Scientist: The site's most distinctive residue is a glycine that follows a cysteine in a loop, with no side chain to shield its backbone. The target is a flagellar protein from Effusibacillus, or possibly one domain of it, and the binder is a nanobody.

Target: MALTNCKQCGRLFNRTMKDICPECVKQDDEDFMKVGQYLRANRGASPQEVHEETEVALEKIFRFIREGRLIAEKYPAMTFPCERCGLPIQSGRFCRSCSDELKQQFDRVMHQDSEQSGSASSRSREEFYLKKRFERK

Starting nanobody: QVQLVETGGGLVQPGGSLKLSCAASGSISSIYFAGWYRQAPGKQRELVATMLLDIPRNSEDSVKGRFTISRDNAKNTVYLQMNSLKPEDTAVYYCNARNWDNMNEQYWGQGTQVTVSS

The two are predicted to dock like this:
Amino acid sequence: MALTNCKQCGRLFNRTMKDICPECVKQDDEDFMKVGQYLRANRGASPQEVHEETEVALEKIFRFIREGRLIAEKYPAMTFPCERCGLPIQSGRFCRSCSDELKQQFDRVMHQDSEQSGSASSRSREEFYLKKRFERK
Amino acid sequence: QVQLVETGGGLVQPGGSLKLSCAASGSISSIYFAGWYRQAPGKQRELVATMLLDIPRNSEDSVKGRFTISRDNAKNTVYLQMNSLKPEDTAVYYCNARNWDNMNEQYWGQGTQVTVSS
């Protein structure tokens, strides 16, 4: 197994199936248990309420939702913000409106670059454009 | 209700700098999203930079490296530091926010004029 840096804490560890070290995995699991216990007693709680009551970081709560660890149908107020406009969503990176706007911006850029060729846009070029604009670590 | 008031606009020469402020009334600790938009005469309002919680998330390509969004929770204020200003940056600048109390709504300021001209 090769050494790598934990994407969460930055410490070197022997790489496993995950990009975070075992200590960060353990901490995430403990935090998820706290969040789950609170939500079972408070099904309508928002991420802010859960954060305030459990002291689990909001970004970590958002990650739990995004990764599907929290069942969205059971906890309707457990949403995370659209990366572009902050509107609450339960899946993906962007709300529908922002997805449509970003696609129009991408199509306009590609249309300007290819006006003489008339090339069809491709999904892989769109995905690359969005990745470059909204790159995450 | 959150009310937003922008200040810091004005006339500046090309290459100059301005720092815009957006003061929020009410509880700023409940604001999870903030952004700056601009509208030039005859153009649509466009996104300039956004911040989710305390982390910048998005900035328009034409302003990357020149404009920086930040916030100061103690002063209930969101900032836009604008460096290396160009005439193309001339616009009314609006701040925008969302809070936890009503996540489906946005709050807008009245705007502050920025004019970049020699």
């Amino acid at each position: 197994m090769a050494l790598t840096n934990c994407k969460q804490c930055g410490r070197l560890f022997n790489r496993t199936m995950k990009d975070i070290c075992p200590e960060c995995v353990k901490q995430d699991d403990e935090d998820f248990m706290k969040v789950g216990q609170y939500l079972r007693a408070n099904r309508g709680a928002s991420p802010q309420e859960v954060h305030e009551e459990t002291e689990v970081a909001l970004e970590k709560i958002f990650r739990f939702i995004r990764e599907g660890r929290l069942i969205a149908e059971k906890y309707p107020a457990m949403t995370f913000p659209c990366e572009r406009c902050g509107l609450p969503i339960q899946s993906g990176r962007f709300c529908r409106s922002c997805s449509d706007e970003l696609k129009q911006q991408f199509d306009r850029v590609m249309h300007q670059d290819s006006e003489q060729s008339g090339s069809a846009s491709s999904r892989s070029r769109e995905e690359f454009y969005l990745k470059k604009r909204f790159e995450r670590k | 209700q959150v009310q937003l008031v922008e200040t810091g606009g004005g006339l500046v020469q090309p290459g100059g700098s301005l720092k815009l402020s957006c003061a929020a009334s009410g509880s700023i600790s409940s604001i999870y999203f903030a952004g700056w938009y601009r509208q030039a005469p005859g153009k649509q309002r466009e996104l300039v930079a956004t911040m989710l919680l305390d982390i910048p998330r998005n900035s328009e390509d034409s302003v990357k490296g020149r404009f920086t969004i930040s916030r100061d929770n103690a002063k209930n204020t969101v900032y836009l530091q604008m460096n290396s200003l160009k005439p193309e940056d001339t616009a009314v600048y609006y701040c925008n926010a969302r809070n936890w109390d009503n996540m489906n709504e946005q709050y807008w300021g009245q705007g502050t004029q920025v004019t970049v001209s020699s």

Colleague: That is the target's Gly86, numbering sequentially along each chain rather than by an antibody scheme. Every structure and binding effect here is computed, not measured.

Scientist: What happens with threonine in place of the binder's Tyr32, in CDR1, and phenylalanine in place of Trp100, in CDR3?

Colleague: Predicted affinity decreases sharply. Originally, Tyr32 rests against target Pro81 and hydrogen-bonds to the Gly86 backbone, while Trp100 hydrogen-bonds to target Gln48 and covers Leu58 and Phe62. The variant cannot be placed reliably, and neither mutation can be singled out.

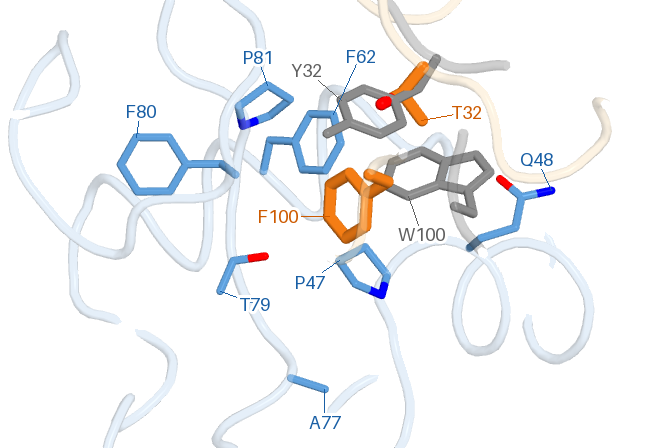
Phenylalanine in place of Trp100 and threonine in place of Tyr32, overlaid on the earlier pose, with old side chains gray, new ones orange and target residues, including Gln48, Phe62 and Pro81, blue. Dashes in these pictures mark polar contacts in a single prediction; the discussion ignores those that don't recur across predictions.

Scientist: And phenylalanine in place of Tyr32, leucine in place of Phe33, and arginine in place of CDR2's Ser59?

Colleague: That scores below the start. The nanobody sits differently, with Phe32 against target Phe106. Phe33 lies along target Arg84, Cys85 and Gly86, and Ser59 grazes Arg133, but neither replacement finds a lasting partner.

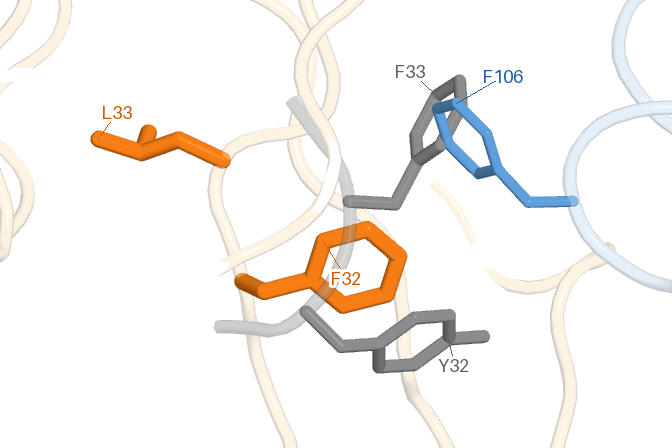
Phenylalanine in place of Tyr32 and leucine in place of Phe33, with target Phe106 and the old binder overlaid on the new pose.

Scientist: What about isoleucine in place of Phe33 and tyrosine in place of Trp100?

Colleague: It is predicted to bind much more weakly, with no dependable pose. Branched isoleucine may fit the target's glycine loop less well than a flat ring.

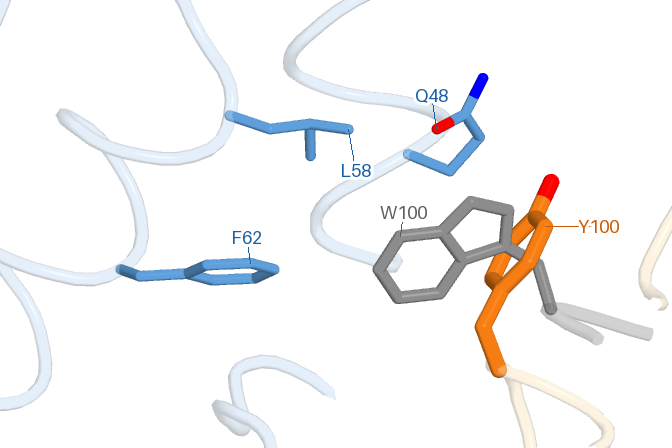
Tyrosine in place of Trp100, overlaid on the earlier pose beside target Gln48, Leu58 and Phe62.

Scientist: Threonine in place of Trp100, with isoleucine in place of Asn104?

Colleague: Predicted affinity is essentially unchanged, so the start remains the working design. Thr100 keeps the hydrogen bond to target Gln48 but gives up Leu58 and Phe62. The binder's Met103 now reaches Phe62, perhaps compensating. Position 104 only brushes target Leu87 and Pro88 either way.

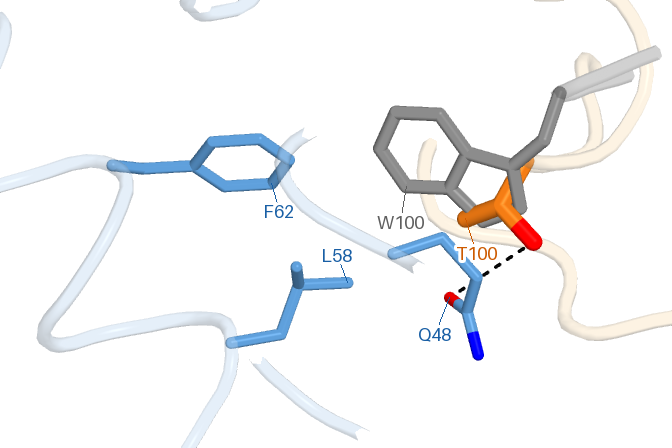
Threonine in place of Trp100, with target Gln48, Leu58 and Phe62.

Scientist: Suppose a round puts leucine in place of Phe33, lysine in place of Arg57 and threonine in place of Arg98.

Colleague: The result is far inferior by the score, and its placement is uncertain. In the working design, CDR2's Arg57 forms a salt bridge with target Glu59, and CDR3's Arg98 hydrogen-bonds to the target's Cys85 backbone. Threonine is probably too short for that bond, though all three mutations could contribute.

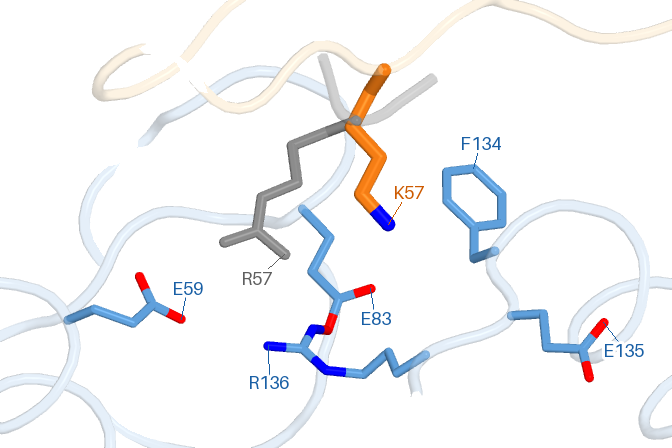
Lysine in place of Arg57, overlaid on the earlier pose near target Glu59, Glu83 and Glu135.

Scientist: How do valine in place of Phe33 and alanine in place of Ser59 fare?

Colleague: They score far below the working design. Val33 reaches only target Gly86, the pose shifts, and the binder's Arg98 loses its backbone bond. Position 59 remains marginal, so the missing ring is the likelier cause.

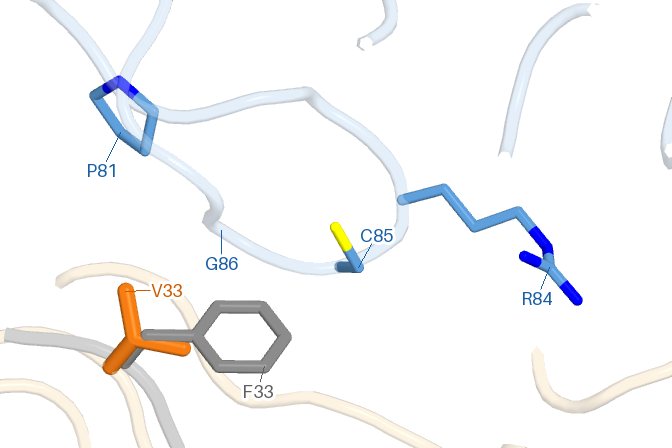
Valine in place of Phe33, with target Pro81, Arg84, Cys85 and Gly86.

Scientist: Lysine in place of Tyr32 and valine in place of CDR2's Leu53?

Colleague: Predicted affinity decreases greatly. Tyrosine's ring is gone, and shorter valine may miss target Leu58, which Leu53 touches. Without a trustworthy pose, that remains a guess.

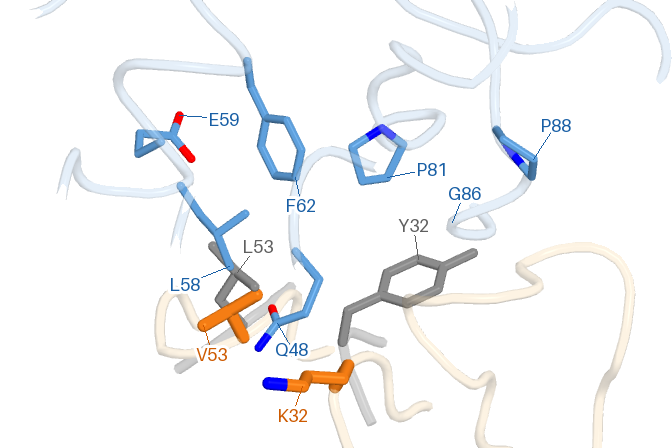
Lysine in place of Tyr32 and valine in place of Leu53, overlaid on the earlier pose near target Leu58, Glu59 and Pro81.

Scientist: What of alanine in place of Tyr32, leucine in place of Asn58 and isoleucine in place of Met103?

Colleague: That variant is predicted to bind far more weakly. It alters the partners of target Pro81 and Gly86, of Phe134, and of Pro88, respectively. With every CDR changed, no convincing complex emerges.

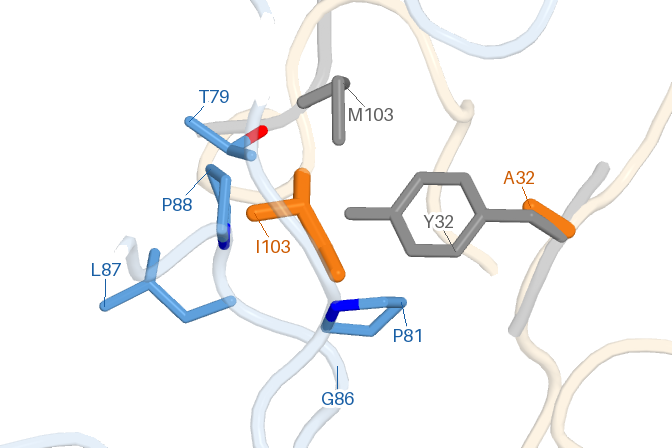
Isoleucine in place of Met103 and alanine in place of Tyr32, overlaid on the earlier pose near target Pro81, Gly86 and Pro88.

Scientist: And threonine in place of Tyr32 with lysine in place of Arg57?

Colleague: The pair scores far below the working design. Lysine keeps the charge that pairs with target Glu59, but threonine may not reach the Gly86 backbone. The pose is too uncertain to tell.

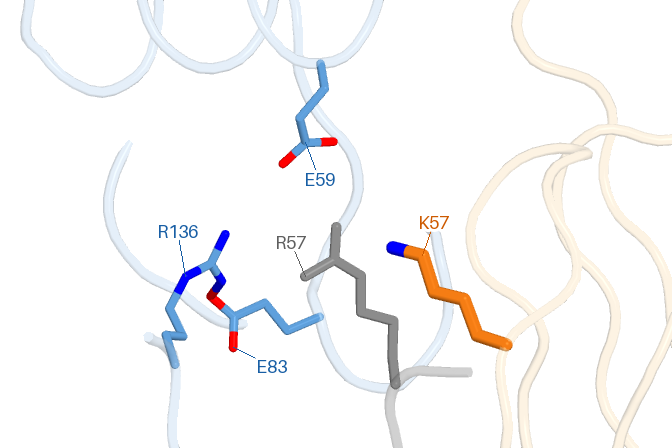
Lysine in place of Arg57, overlaid on the earlier pose beside target Glu59, Glu83 and Arg136.

Scientist: Leucine in place of CDR1's Ile31, and threonine in place of CDR2's Ile55?

Colleague: That is inferior by the score. Neither position holds the target before or after. The binder's Asn58 moves from target Phe134 to Glu83 and Arg84, which doesn't obviously explain the decline.

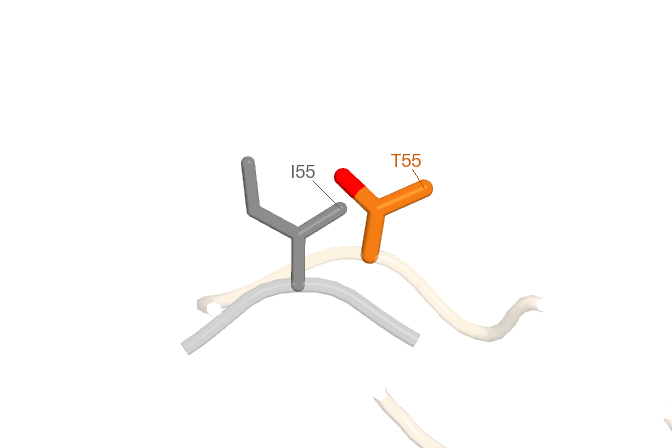
Threonine in place of Ile55, with no target residue near enough to draw.

Scientist: Threonine in place of CDR1's Ile28, and serine in place of CDR2's Pro56?

Colleague: Predicted affinity increases, and this becomes the working design. Neither position has a stable contact, old or new. Elsewhere, binder Leu52 meets target Glu83, framework Glu60 forms a salt bridge with target Arg84, and framework Asp61 hydrogen-bonds to target Tyr129, while Phe33 leaves Arg84. Removing proline may let CDR2 relax, but its effect isn't isolated.

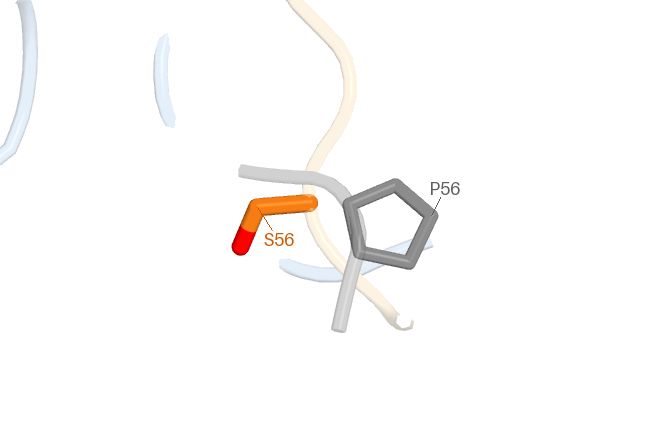
Serine in place of Pro56, with no target residue near enough to draw.

Scientist: From there, what about phenylalanine in place of Asn99 and isoleucine in place of Met103?

Colleague: It is predicted to bind much more weakly. Position 99 still has no steady partner, and Ile103 keeps target Pro88 but loses Pro81. The nanobody shifts, taking its Tyr32 off target Gly86, perhaps because CDR3 is reshaped.

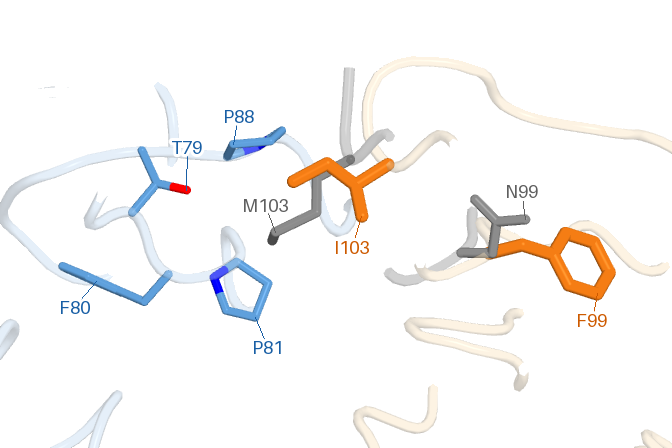
Isoleucine in place of Met103 and phenylalanine in place of Asn99, with target Thr79, Phe80, Pro81 and Pro88.

Scientist: Tryptophan in place of Phe33 and proline in place of CDR2's Thr50?

Colleague: By the score, that is far inferior. Phe33 sits against target Cys85 and Gly86, and Thr50 skims Arg84. A larger ring might crowd that loop, or proline might distort the binder's backbone, but there is no reliable pose to judge from.

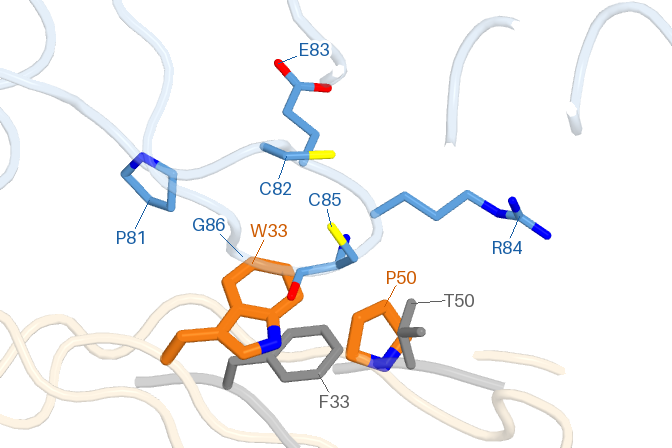
Tryptophan in place of Phe33 and proline in place of Thr50, with target Pro81 through Gly86.

Scientist: How about glycine in place of Asp54, glycine in place of Asn104 and proline in place of Gln106?

Colleague: This is predicted to bind more tightly and becomes the working design. The mutated positions hardly touch the target, before or after. However, binder Ile55 and Arg57 gain backbone-to-backbone hydrogen bonds with target Lys137 and Glu135, and Thr50 settles against Arg84, although Trp100 leaves Leu58 and Met103 leaves Pro88. Flexible Gly54 may help CDR2 align with the target's tail, but the CDR3 mutations could also matter.

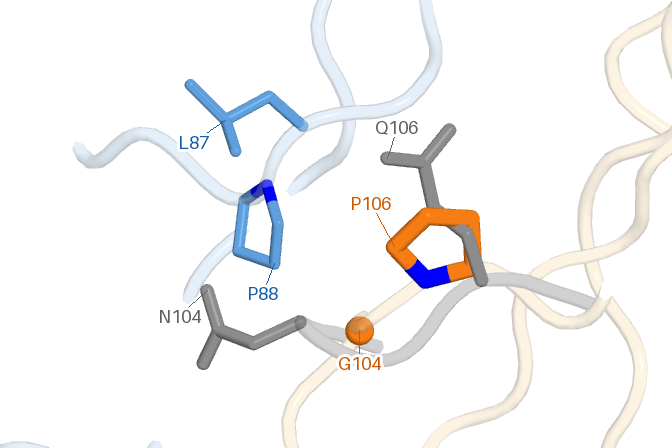
Glycine in place of Asn104 and proline in place of Gln106, with target Leu87 and Pro88.

Scientist: And lysine in place of Tyr32 with serine in place of Arg57?

Colleague: It scores above the working design and replaces it. Lys32 trades target Pro81 and Gly86 for Leu58, Phe62 and a salt bridge with Glu59, a patch that suits a long chain with a positive tip. Ser57 keeps the backbone bond to target Glu135, losing arginine's salt bridge there but also its likely repulsion from Lys137. Lys32 appeared earlier in a much lower-scoring variant, so its value may depend on its neighbours.

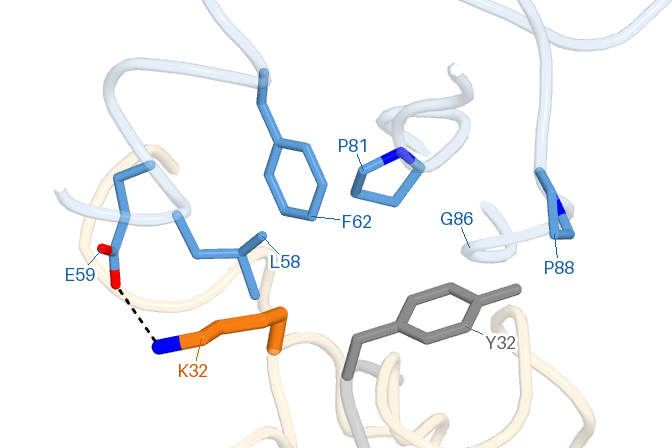
Lysine in place of Tyr32, with target Leu58, Glu59, Phe62, Pro81 and Gly86.

Scientist: Which design is best overall?

Colleague: That one, which scores far above the start and has a confidently predicted interface. It carries Thr28, Lys32, Gly54, Ser56, Ser57, Gly104 and Pro106: QVQLVETGGGLVQPGGSLKLSCAASGSTSSIKFAGWYRQAPGKQRELVATMLLGISSNSEDSVKGRFTISRDNAKNTVYLQMNSLKPEDTAVYYCNARNWDNMGEPYWGQGTQVTVSS

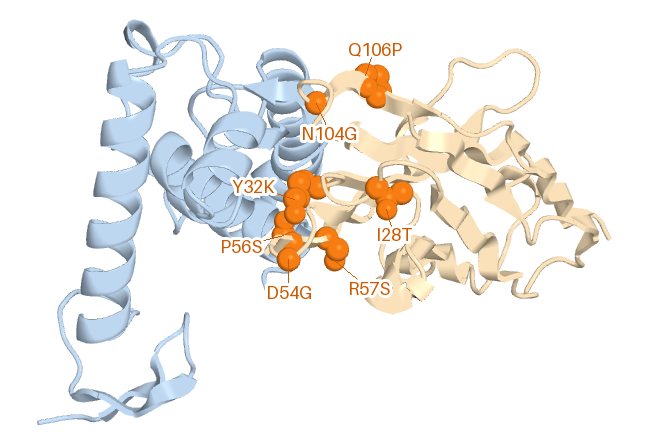
The final complex, with the target pale blue, the binder pale orange and side chains that differ from the start as orange spheres.

Scientist: So what does this target want from a binder?

Colleague: The predictions favor Phe33's flat ring against the target's Arg84 to Gly86 loop, with long Arg98 bonding to its backbone. They favor complementary charges: binder Lys32 with target Glu59, Glu60 and Asp61 near Arg84 and Arg133, and Lys64 with Glu135. CDR2 appears to suit small residues at 54, 56 and 57 as it pairs with the target's tail. Trp100 covers a hydrophobic patch including target Phe62, Phe80 and Pro81, though threonine is tolerated in one earlier combination.

They disfavor replacing Phe33, or putting a small residue at 32 or isoleucine at 103, although each of those mutations appears only alongside others.